# Fitting a minibinder to the helix and loops of a Paraburkholderia acetyltransferase

The chemical problem at this site was one of mixed surfaces. The target, a putative acetyltransferase from Paraburkholderia, presented a helix rich in leucine, valine and alanine, flanked by arginines and ending in a turn with exposed backbone. A binder had to cover the greasy part without stranding the polar groups around it. All structures and binding outcomes here were computational estimates, and none was measured.

Target sequence: MNASGVSYQVVSPADQDAYKQFMTDLFDEELETLPDRLATVSDQQWAEFIKRRAGEHSVLYVARHEGRLVGGGGVGRIEQPSREHTVGLALNVAREYRGQGIGRALLVHTLLWAARAPSVERIELEVTANNASAIHLYQSVGFVVEGVKRDAFKKGERLIDLVQMAITGHDVRLPKC

Starting binder, 63 residues: MELTEERKRFTLRILEALEKAMKELFGISEDDSPLAKIYNKVKSGEITTMEELDEELEEFAEQ

Folding the sequences together gives this model.
Amino acid sequence: MNASGVSYQVVSPADQDAYKQFMTDLFDEELETLPDRLATVSDQQWAEFIKRRAGEHSVLYVARHEGRLVGGGGVGRIEQPSREHTVGLALNVAREYRGQGIGRALLVHTLLWAARAPSVERIELEVTANNASAIHLYQSVGFVVEGVKRDAFKKGERLIDLVQMAITGHDVRLPKC
Amino acid sequence: MELTEERKRFTLRILEALEKAMKELFGISEDDSPLAKIYNKVKSGEITTMEELDEELEEFAEQ
Repeated sequence: MNASGVSYQVVSPADQDAYKQFMTDLFDEELETLPDRLATVSDQQWAEFIKRRAGEHSVLYVARHEGRLVGGGGVGRIEQPSREHTVGLALNVAREYRGQGIGRALLVHTLLWAARAPSVERIELEVTANNASAIHLYQSVGFVVEGVKRDAFKKGERLIDLVQMAITGHDVRLPKC
Repeated sequence: MELTEERKRFTLRILEALEKAMKELFGISEDDSPLAKIYNKVKSGEITTMEELDEELEEFAEQ
């Protein structure tokens, strides 16, 4: 689905340097300081991350415009016993490319992958409470808010809530009290 | 591999999510969309295995 000259592919090892730069630029924009986490990630660790995100239990799609990575999105399996039916979702779009349907397209690719992945029975995510456009996108396709972690994300000196959302096959099974 | 009841329910939810995402992305949803046909086959029990589901979704993905 290539609207406005944007193409989507599963990430490959050839994308390593471009993806590292994309994430570095995104973190500079979003956190207002360069996070030490990215500064300590070696080239070998980036290569291993890319390799895992083209594997059997995880996927990462990249969005490309005019040769540049402008977005990335996908899922990774929760690597814990009793939780391996769950994948965690993340979508990221470069600031200047937001509002153009790229996040929705990455979500479509990711949902199609999940539909074809036999072990997946739950998709979950966290999103900062001030990210109204992302929350709207997720709700529009059927993600349900399951909880809020108060003050769980820090940007500069500001504390922000993290909203927990998921798609799963069951309706909520809470007894009425 | 057989679709368990749990995986079937998840599959139906994801197919609904895909339809909603595609409608917003392309602006028009058709009554006989390929996704709606796959959804109905899963719901009715016409598709009972992951292999059958994967074949239907592969055709859709290649549009």

The binder's first helix lay along the target's V108, L111 and A115, with binder R7 hydrogen bonding to the turn and F10 against the stretch from target V120 to I123. Its third helix met target L112 and R116. Every mutation was made in the binder, and each mutant was built on the best design so far.

## The third helix and the turn

Against the starting design, M50L+L57F+E58D likely lost on binding. The new side chains kept the old partners: L50 touched target P118, F57 lay over target L112, A115 and R116, and D58 still paired with R116. Elsewhere, binder M1, F10 and F26 each shed a contact, so the cost may have been a subtle shift in seating.

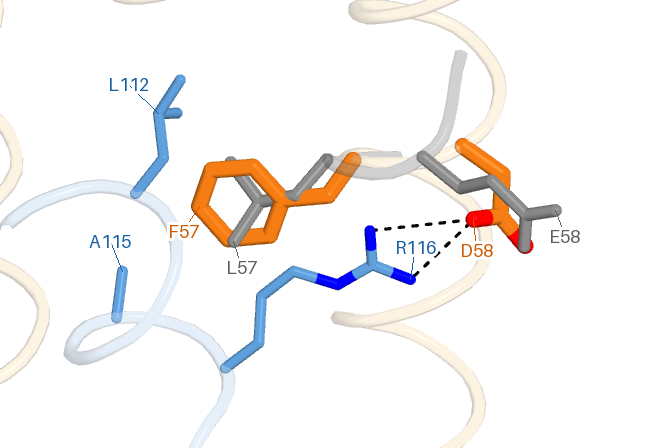
L57F and E58D beside target L112, A115 and R116, with old side chains gray, new ones orange and target residues blue, as in all the close-ups. In every panel, a dashed line is a polar contact in that particular model; the description keeps to bonds found in a majority of the models.

Carrying M22L+L57I+Q63W, the modelled complex appeared less stable than the starting one. L22 kept methionine's contacts with target M1 and V108, and W63 found no lasting partner. I57, however, no longer reached target L112. Isoleucine branches closer to the backbone than leucine, which plausibly left that hydrophobic patch less well covered.

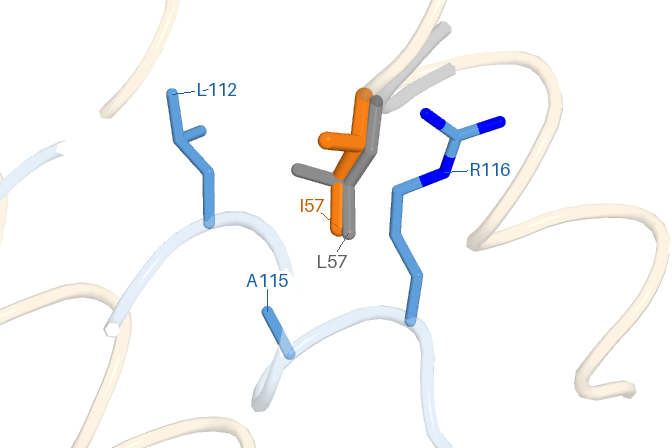
L57I with target L112, A115 and R116.

F10R+K20G was classed as strongly affinity-reducing in the prediction. R10 formed a salt bridge with target E121 but gave up the rest of phenylalanine's broad footprint, and neighbouring binder R7 lost several hydrogen bonds to the turn. G20 hardly reached target V141. An exposed ion pair was probably poor compensation for so much packing.

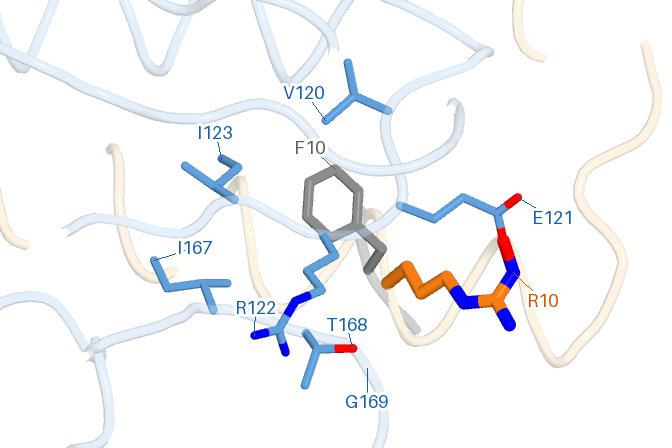
F10R with target V120, E121, R122 and I123.

Against the target, the L57F+E58S variant was predicted to perform worse than the starting design. S58 reduced the salt bridge with target R116 to a hydrogen bond. F57 retained leucine's partners, but binder F26 again lost target M1, hinting that the larger ring disturbed the fit.

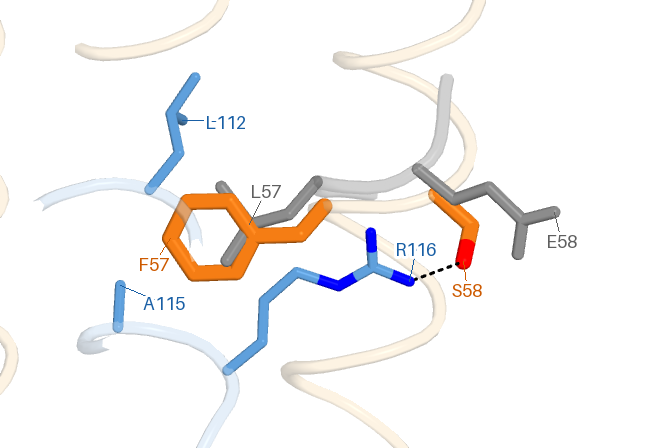
L57F and E58S with target L112, A115 and R116.

F60V+Q63L likely tied with the starting design on binding and was not kept. The smaller V60 still touched target L112, while L63 reached target M1, which glutamine had not held. This end of the binder seemed to tolerate some redistribution of hydrophobic bulk.

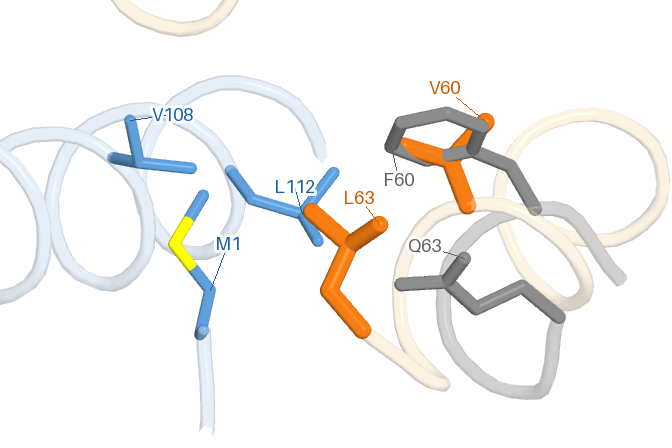
F60V and Q63L with target M1, V108 and L112.

## The middle of the first helix

With A17L+L18W, the computed complex appeared less stable than the starting one. L17 moved from target V141 to G142 and I167, while W18 hydrogen bonded to the backbone of target V108 but lost L111. Binder K20 and L25 also lost contacts, suggesting that the two enlarged side chains crowded a closely fitted surface.

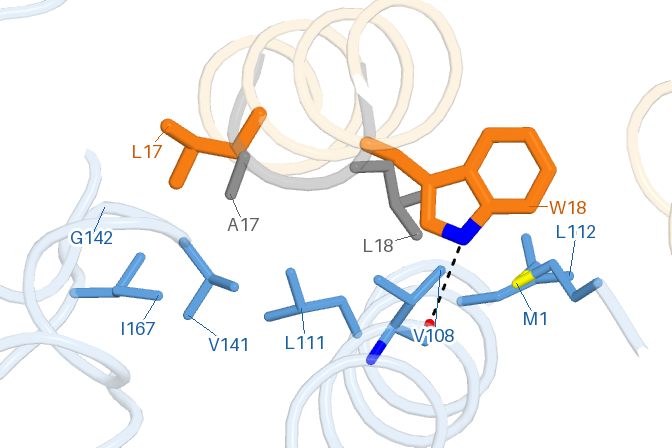
A17L and L18W with target V108, L111, L112, V141, G142 and I167.

E6N+F10W+R13G came out as affinity-neutral in the prediction and was set aside. W10 preserved phenylalanine's footprint, added target I167 and hydrogen bonded to the backbone of target V120. G13 abandoned the salt bridge with target D171, and position 6 remained marginal. A gain may have offset a loss, but a larger aromatic at position 10 looked acceptable.

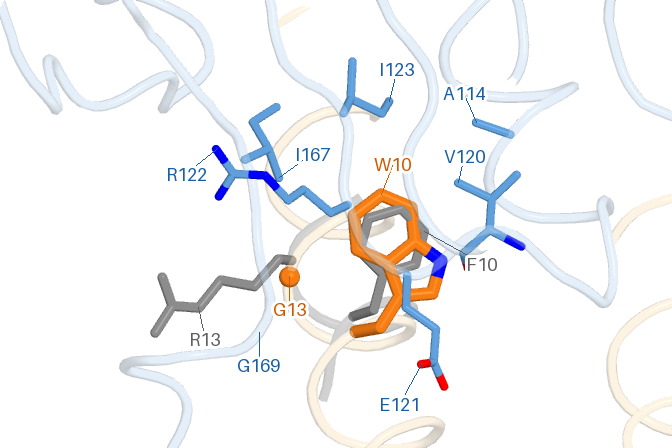
F10W and R13G with target V120, E121, R122, I123, I167 and G169.

The R13K+A21L variant was predicted to outperform the starting design, and it became the best design so far. Alanine had only grazed the target, whereas L21 settled among target R104, L107, V108 and V141. K13 exchanged arginine's salt bridge for packing against target G142, I167, T168 and V172. Filling the space at position 21 was an attractive explanation, though the mutations were not separated.

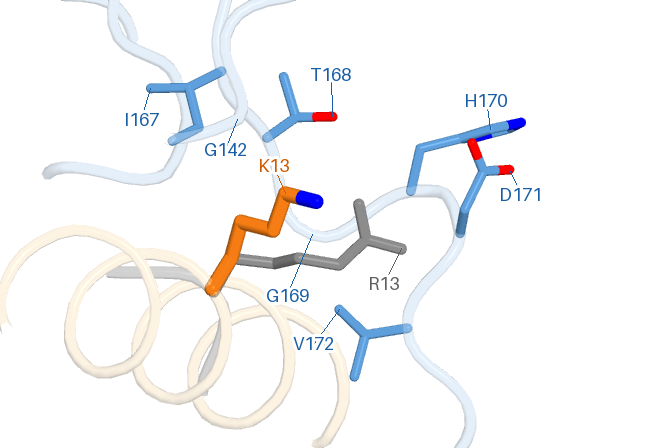
R13K with target G142, I167, T168, D171 and V172.

Against the best design so far, K13R+L53S likely lost on binding by a wide margin. R13 kept most of lysine's partners and hydrogen bonded to the backbone of target T168. L53 had scarcely met the target, yet contacts made by binder R7, L21 and M50 disappeared. Perhaps that leucine had supported the binder's own core, which serine would do poorly.

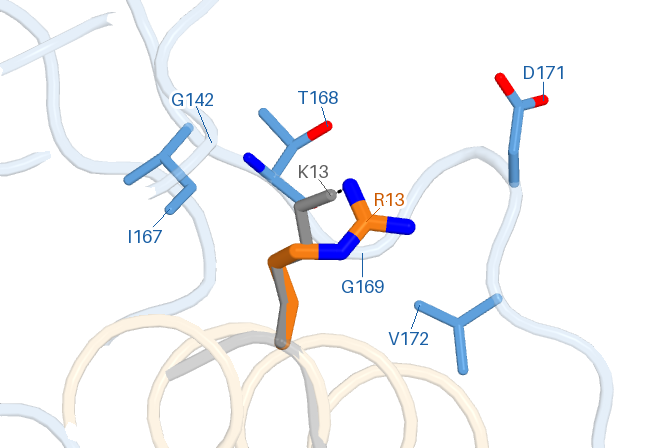
K13R with target G142, I167, T168 and V172.

Carrying K8L+I14Q, the modelled complex appeared far less stable than with the best design so far. L8 touched target L174 just as lysine had. Q14 hydrogen bonded to the backbone of target L111 but lost isoleucine's packing against L111 and I167. Burying an amide among these nonpolar side chains probably cost more in desolvation than the bond returned.

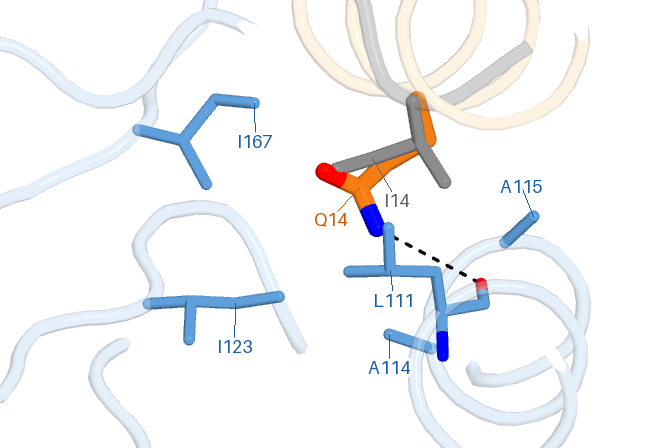
I14Q with target L111, A115 and I167.

## Around target R116 and the adjoining turn

K13E+E58N was predicted to be affinity-neutral and was not carried forward. E13 retained only target I167, and N58 replaced the salt bridge to target R116 with a hydrogen bond while still lying against it. Apparently neither the positive charge at position 13 nor the negative one at 58 was indispensable.

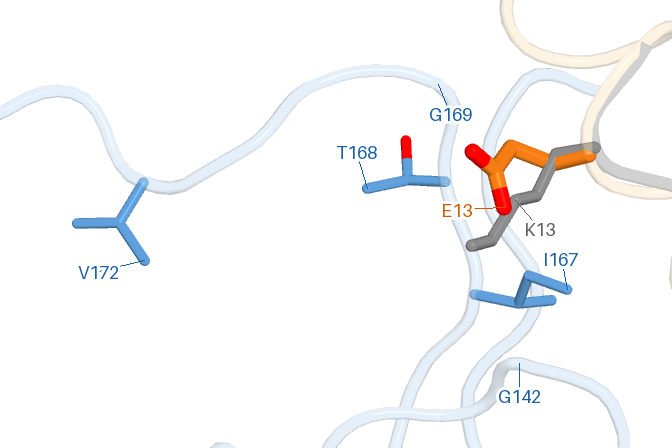
K13E with target G142, I167, T168 and V172.

The L12I+L57E variant was expected to perform far worse than the best design so far. I12 kept leucine's contact with target V172. E57 gained a salt bridge to target R116 but let go of target L112, as did binder A61. Despite the nearby arginine, position 57 seemed to need a nonpolar side chain.

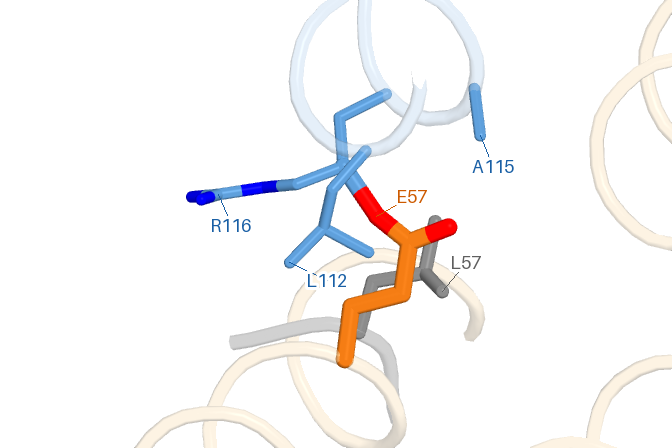
L57E with target L112, A115 and R116.

R7K+L18M+A61E likely won on binding and became the best design so far. K7 kept hydrogen bonds to the backbone of target A114, A115, A117 and V120, as suits a cation among the carbonyls at a helix end. M18 held target L111 and L112 but released V108. E61 added a salt bridge to target R116 while still touching L112, a plausible though unisolated source of the gain.

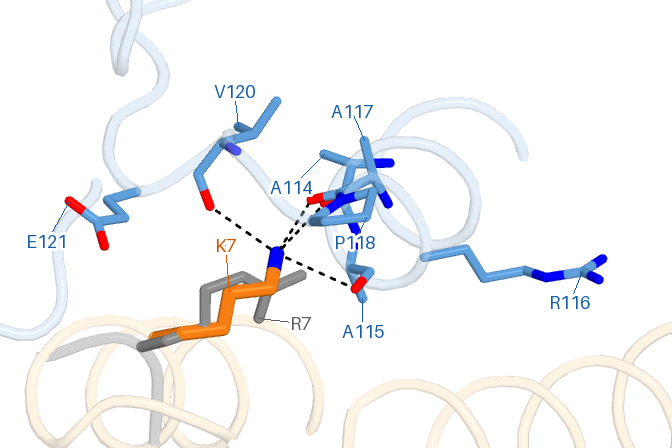
R7K with target A114, A115, A117, P118 and V120.

With K7H+E58V, the computed complex appeared less stable than with the best design so far. H7 rested against target P118 and E121 but made none of lysine's backbone hydrogen bonds, presumably being too short and mostly uncharged. V58 also all but left target R116, so two polar attachments went together.

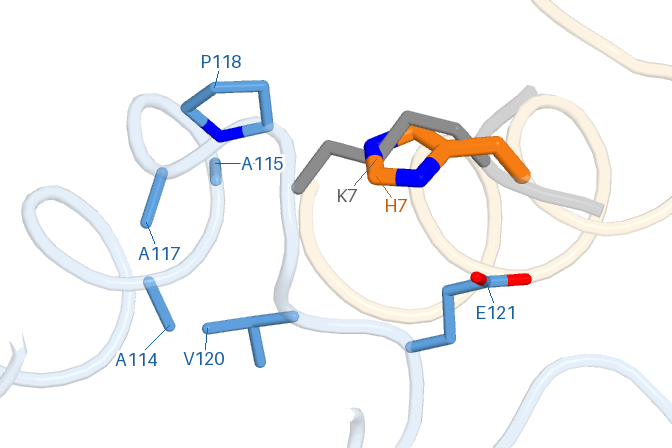
K7H with target A114, A115, A117, P118, V120 and E121.

M1W+E6K+E58G fell in the affinity-reducing class by prediction. W1 lost methionine's contact with target P118, and K6 stayed as peripheral as glutamate had been. G58 gave up both packing and the salt bridge with target R116. Glycine also favors helices poorly, which may have added to the penalty.

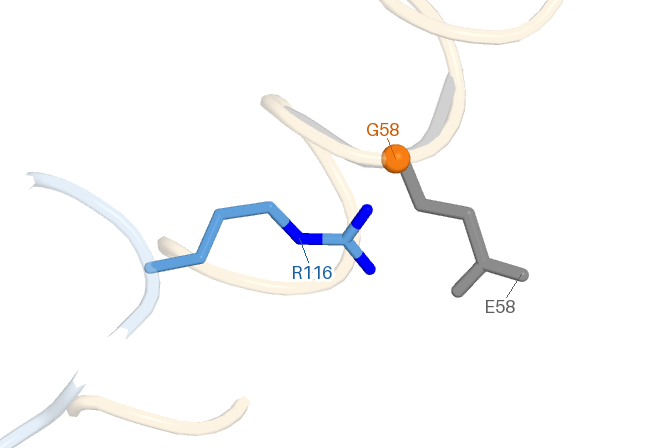
E58G with target R116.

## The hydrophobic face and its margins

The I14A+E19K+K43Y variant was predicted to perform better than the best design so far, and it took that place. A14 only brushed target L111 and A115, where isoleucine had rested firmly against L111 and I167. K19, like the glutamate before it, had no stable partner, and Y43 took over lysine's contact with target P175. The contacts did not explain the gain, although a ring can stack well on proline and alanine may have eased crowding.

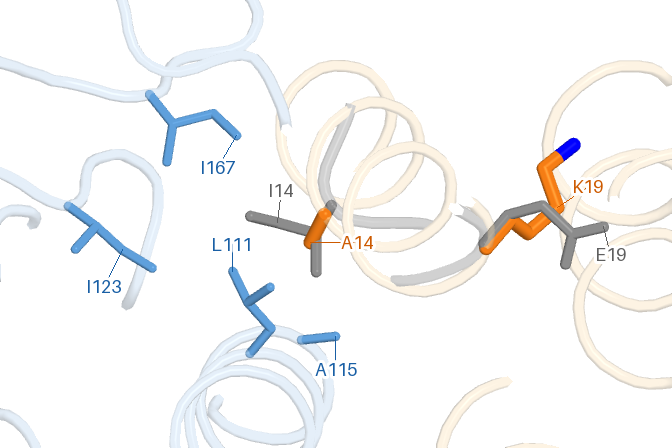
I14A and E19K, with target L111, A115, I123 and I167.

Against this new best, K13R+L21A+Y43K likely lost on binding. All three mutations restored starting residues. R13 kept only target V172, A21 lost target L107, V108 and V141, and K43 drew away from target P175. Binder E24 also lost its salt bridge to target R104. The result fitted a role for hydrophobic filling at position 21, without isolating it.

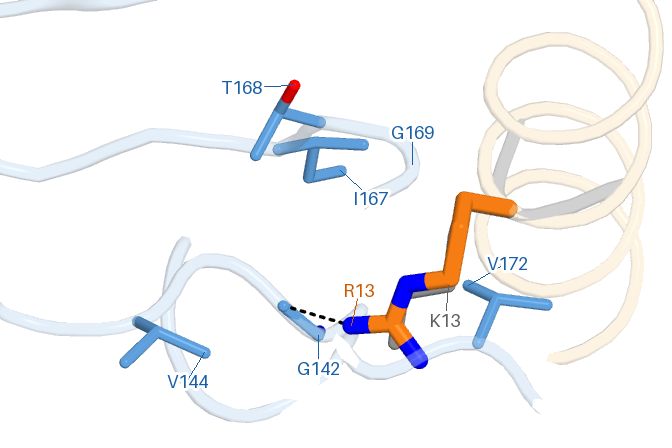
K13R with target I167, T168 and V172.

Carrying A14I+Y43W+M50L, the modelled complex appeared less stable than with the best design so far. I14 regained contact with target L111, A115 and I167, and W43 added a hydrogen bond to the backbone of target R173. L50 lost methionine's contact with target R116, and binder M1 left target P118. Those losses, or renewed crowding at position 14, may have outweighed the additions.

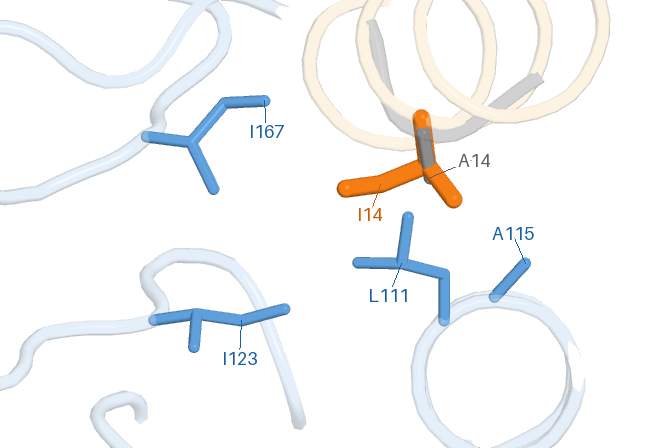
A14I with target L111, A115, I123 and I167.

K20N+L57W was classed as strongly affinity-reducing in the prediction. N20 largely withdrew from target V141, and W57 lost target A115. Binder E58 no longer paired with target R116, and binder F60 left target L112. The indole was probably too bulky for leucine's place and displaced its neighbours.

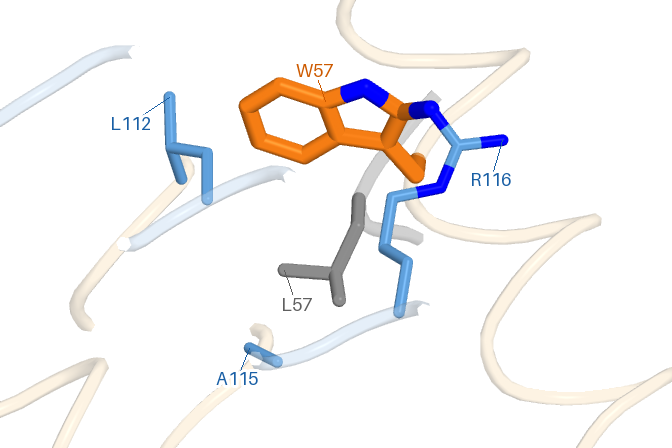
L57W with target L112, A115 and R116.

## What this target wants from a binder

The best design overall carried R7K+R13K+I14A+L18M+E19K+A21L+K43Y+A61E. It was predicted to bind far better than the starting design, with a confidently modelled interface.

Final binder: MELTEEKKRFTLKALEAMKKLMKELFGISEDDSPLAKIYNKVYSGEITTMEELDEELEEFEEQ

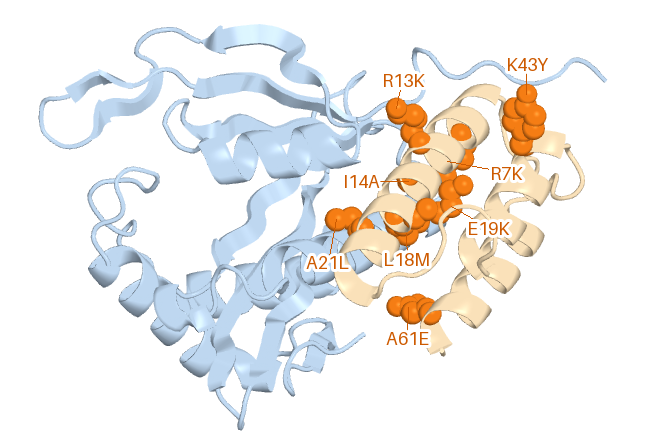
The whole final complex, with the target pale blue, the binder pale orange and side chains that differ from the start as orange spheres.

Because the mutations always came in groups, each positional preference remained an inference. The predictions favored a nonpolar face along the first helix, with binder M18, L21, M22 and L25 covering the target's helix from R104 to L112. Position 10 suited an aromatic ring against target V120 to I123, and position 7 a long cation, lysine or arginine, that could reach the backbone of the turn. Alanine served at positions 14 and 17, and both mutants that shortened K20, beside target V141, fared much worse. Position 13 was more permissive, although both returns to arginine came in losing mutants.

On the third helix, the predictions favored leucine at position 57, bridging target L112, A115 and R116. Every mutant that replaced it lost, as did both that replaced M50 and the one that replaced L53. Around that core, binder D54, E58 and E61 offered carboxylates to target R116, with asparagine tolerated at 58.

The changes to avoid, on these predictions, were polar or charged side chains at positions 10, 14 and 57, extra bulk at 17 and 18 together or at 57, and loss of the cation at 7. New salt bridges and hydrogen bonds looked most useful when they left the hydrophobic packing intact.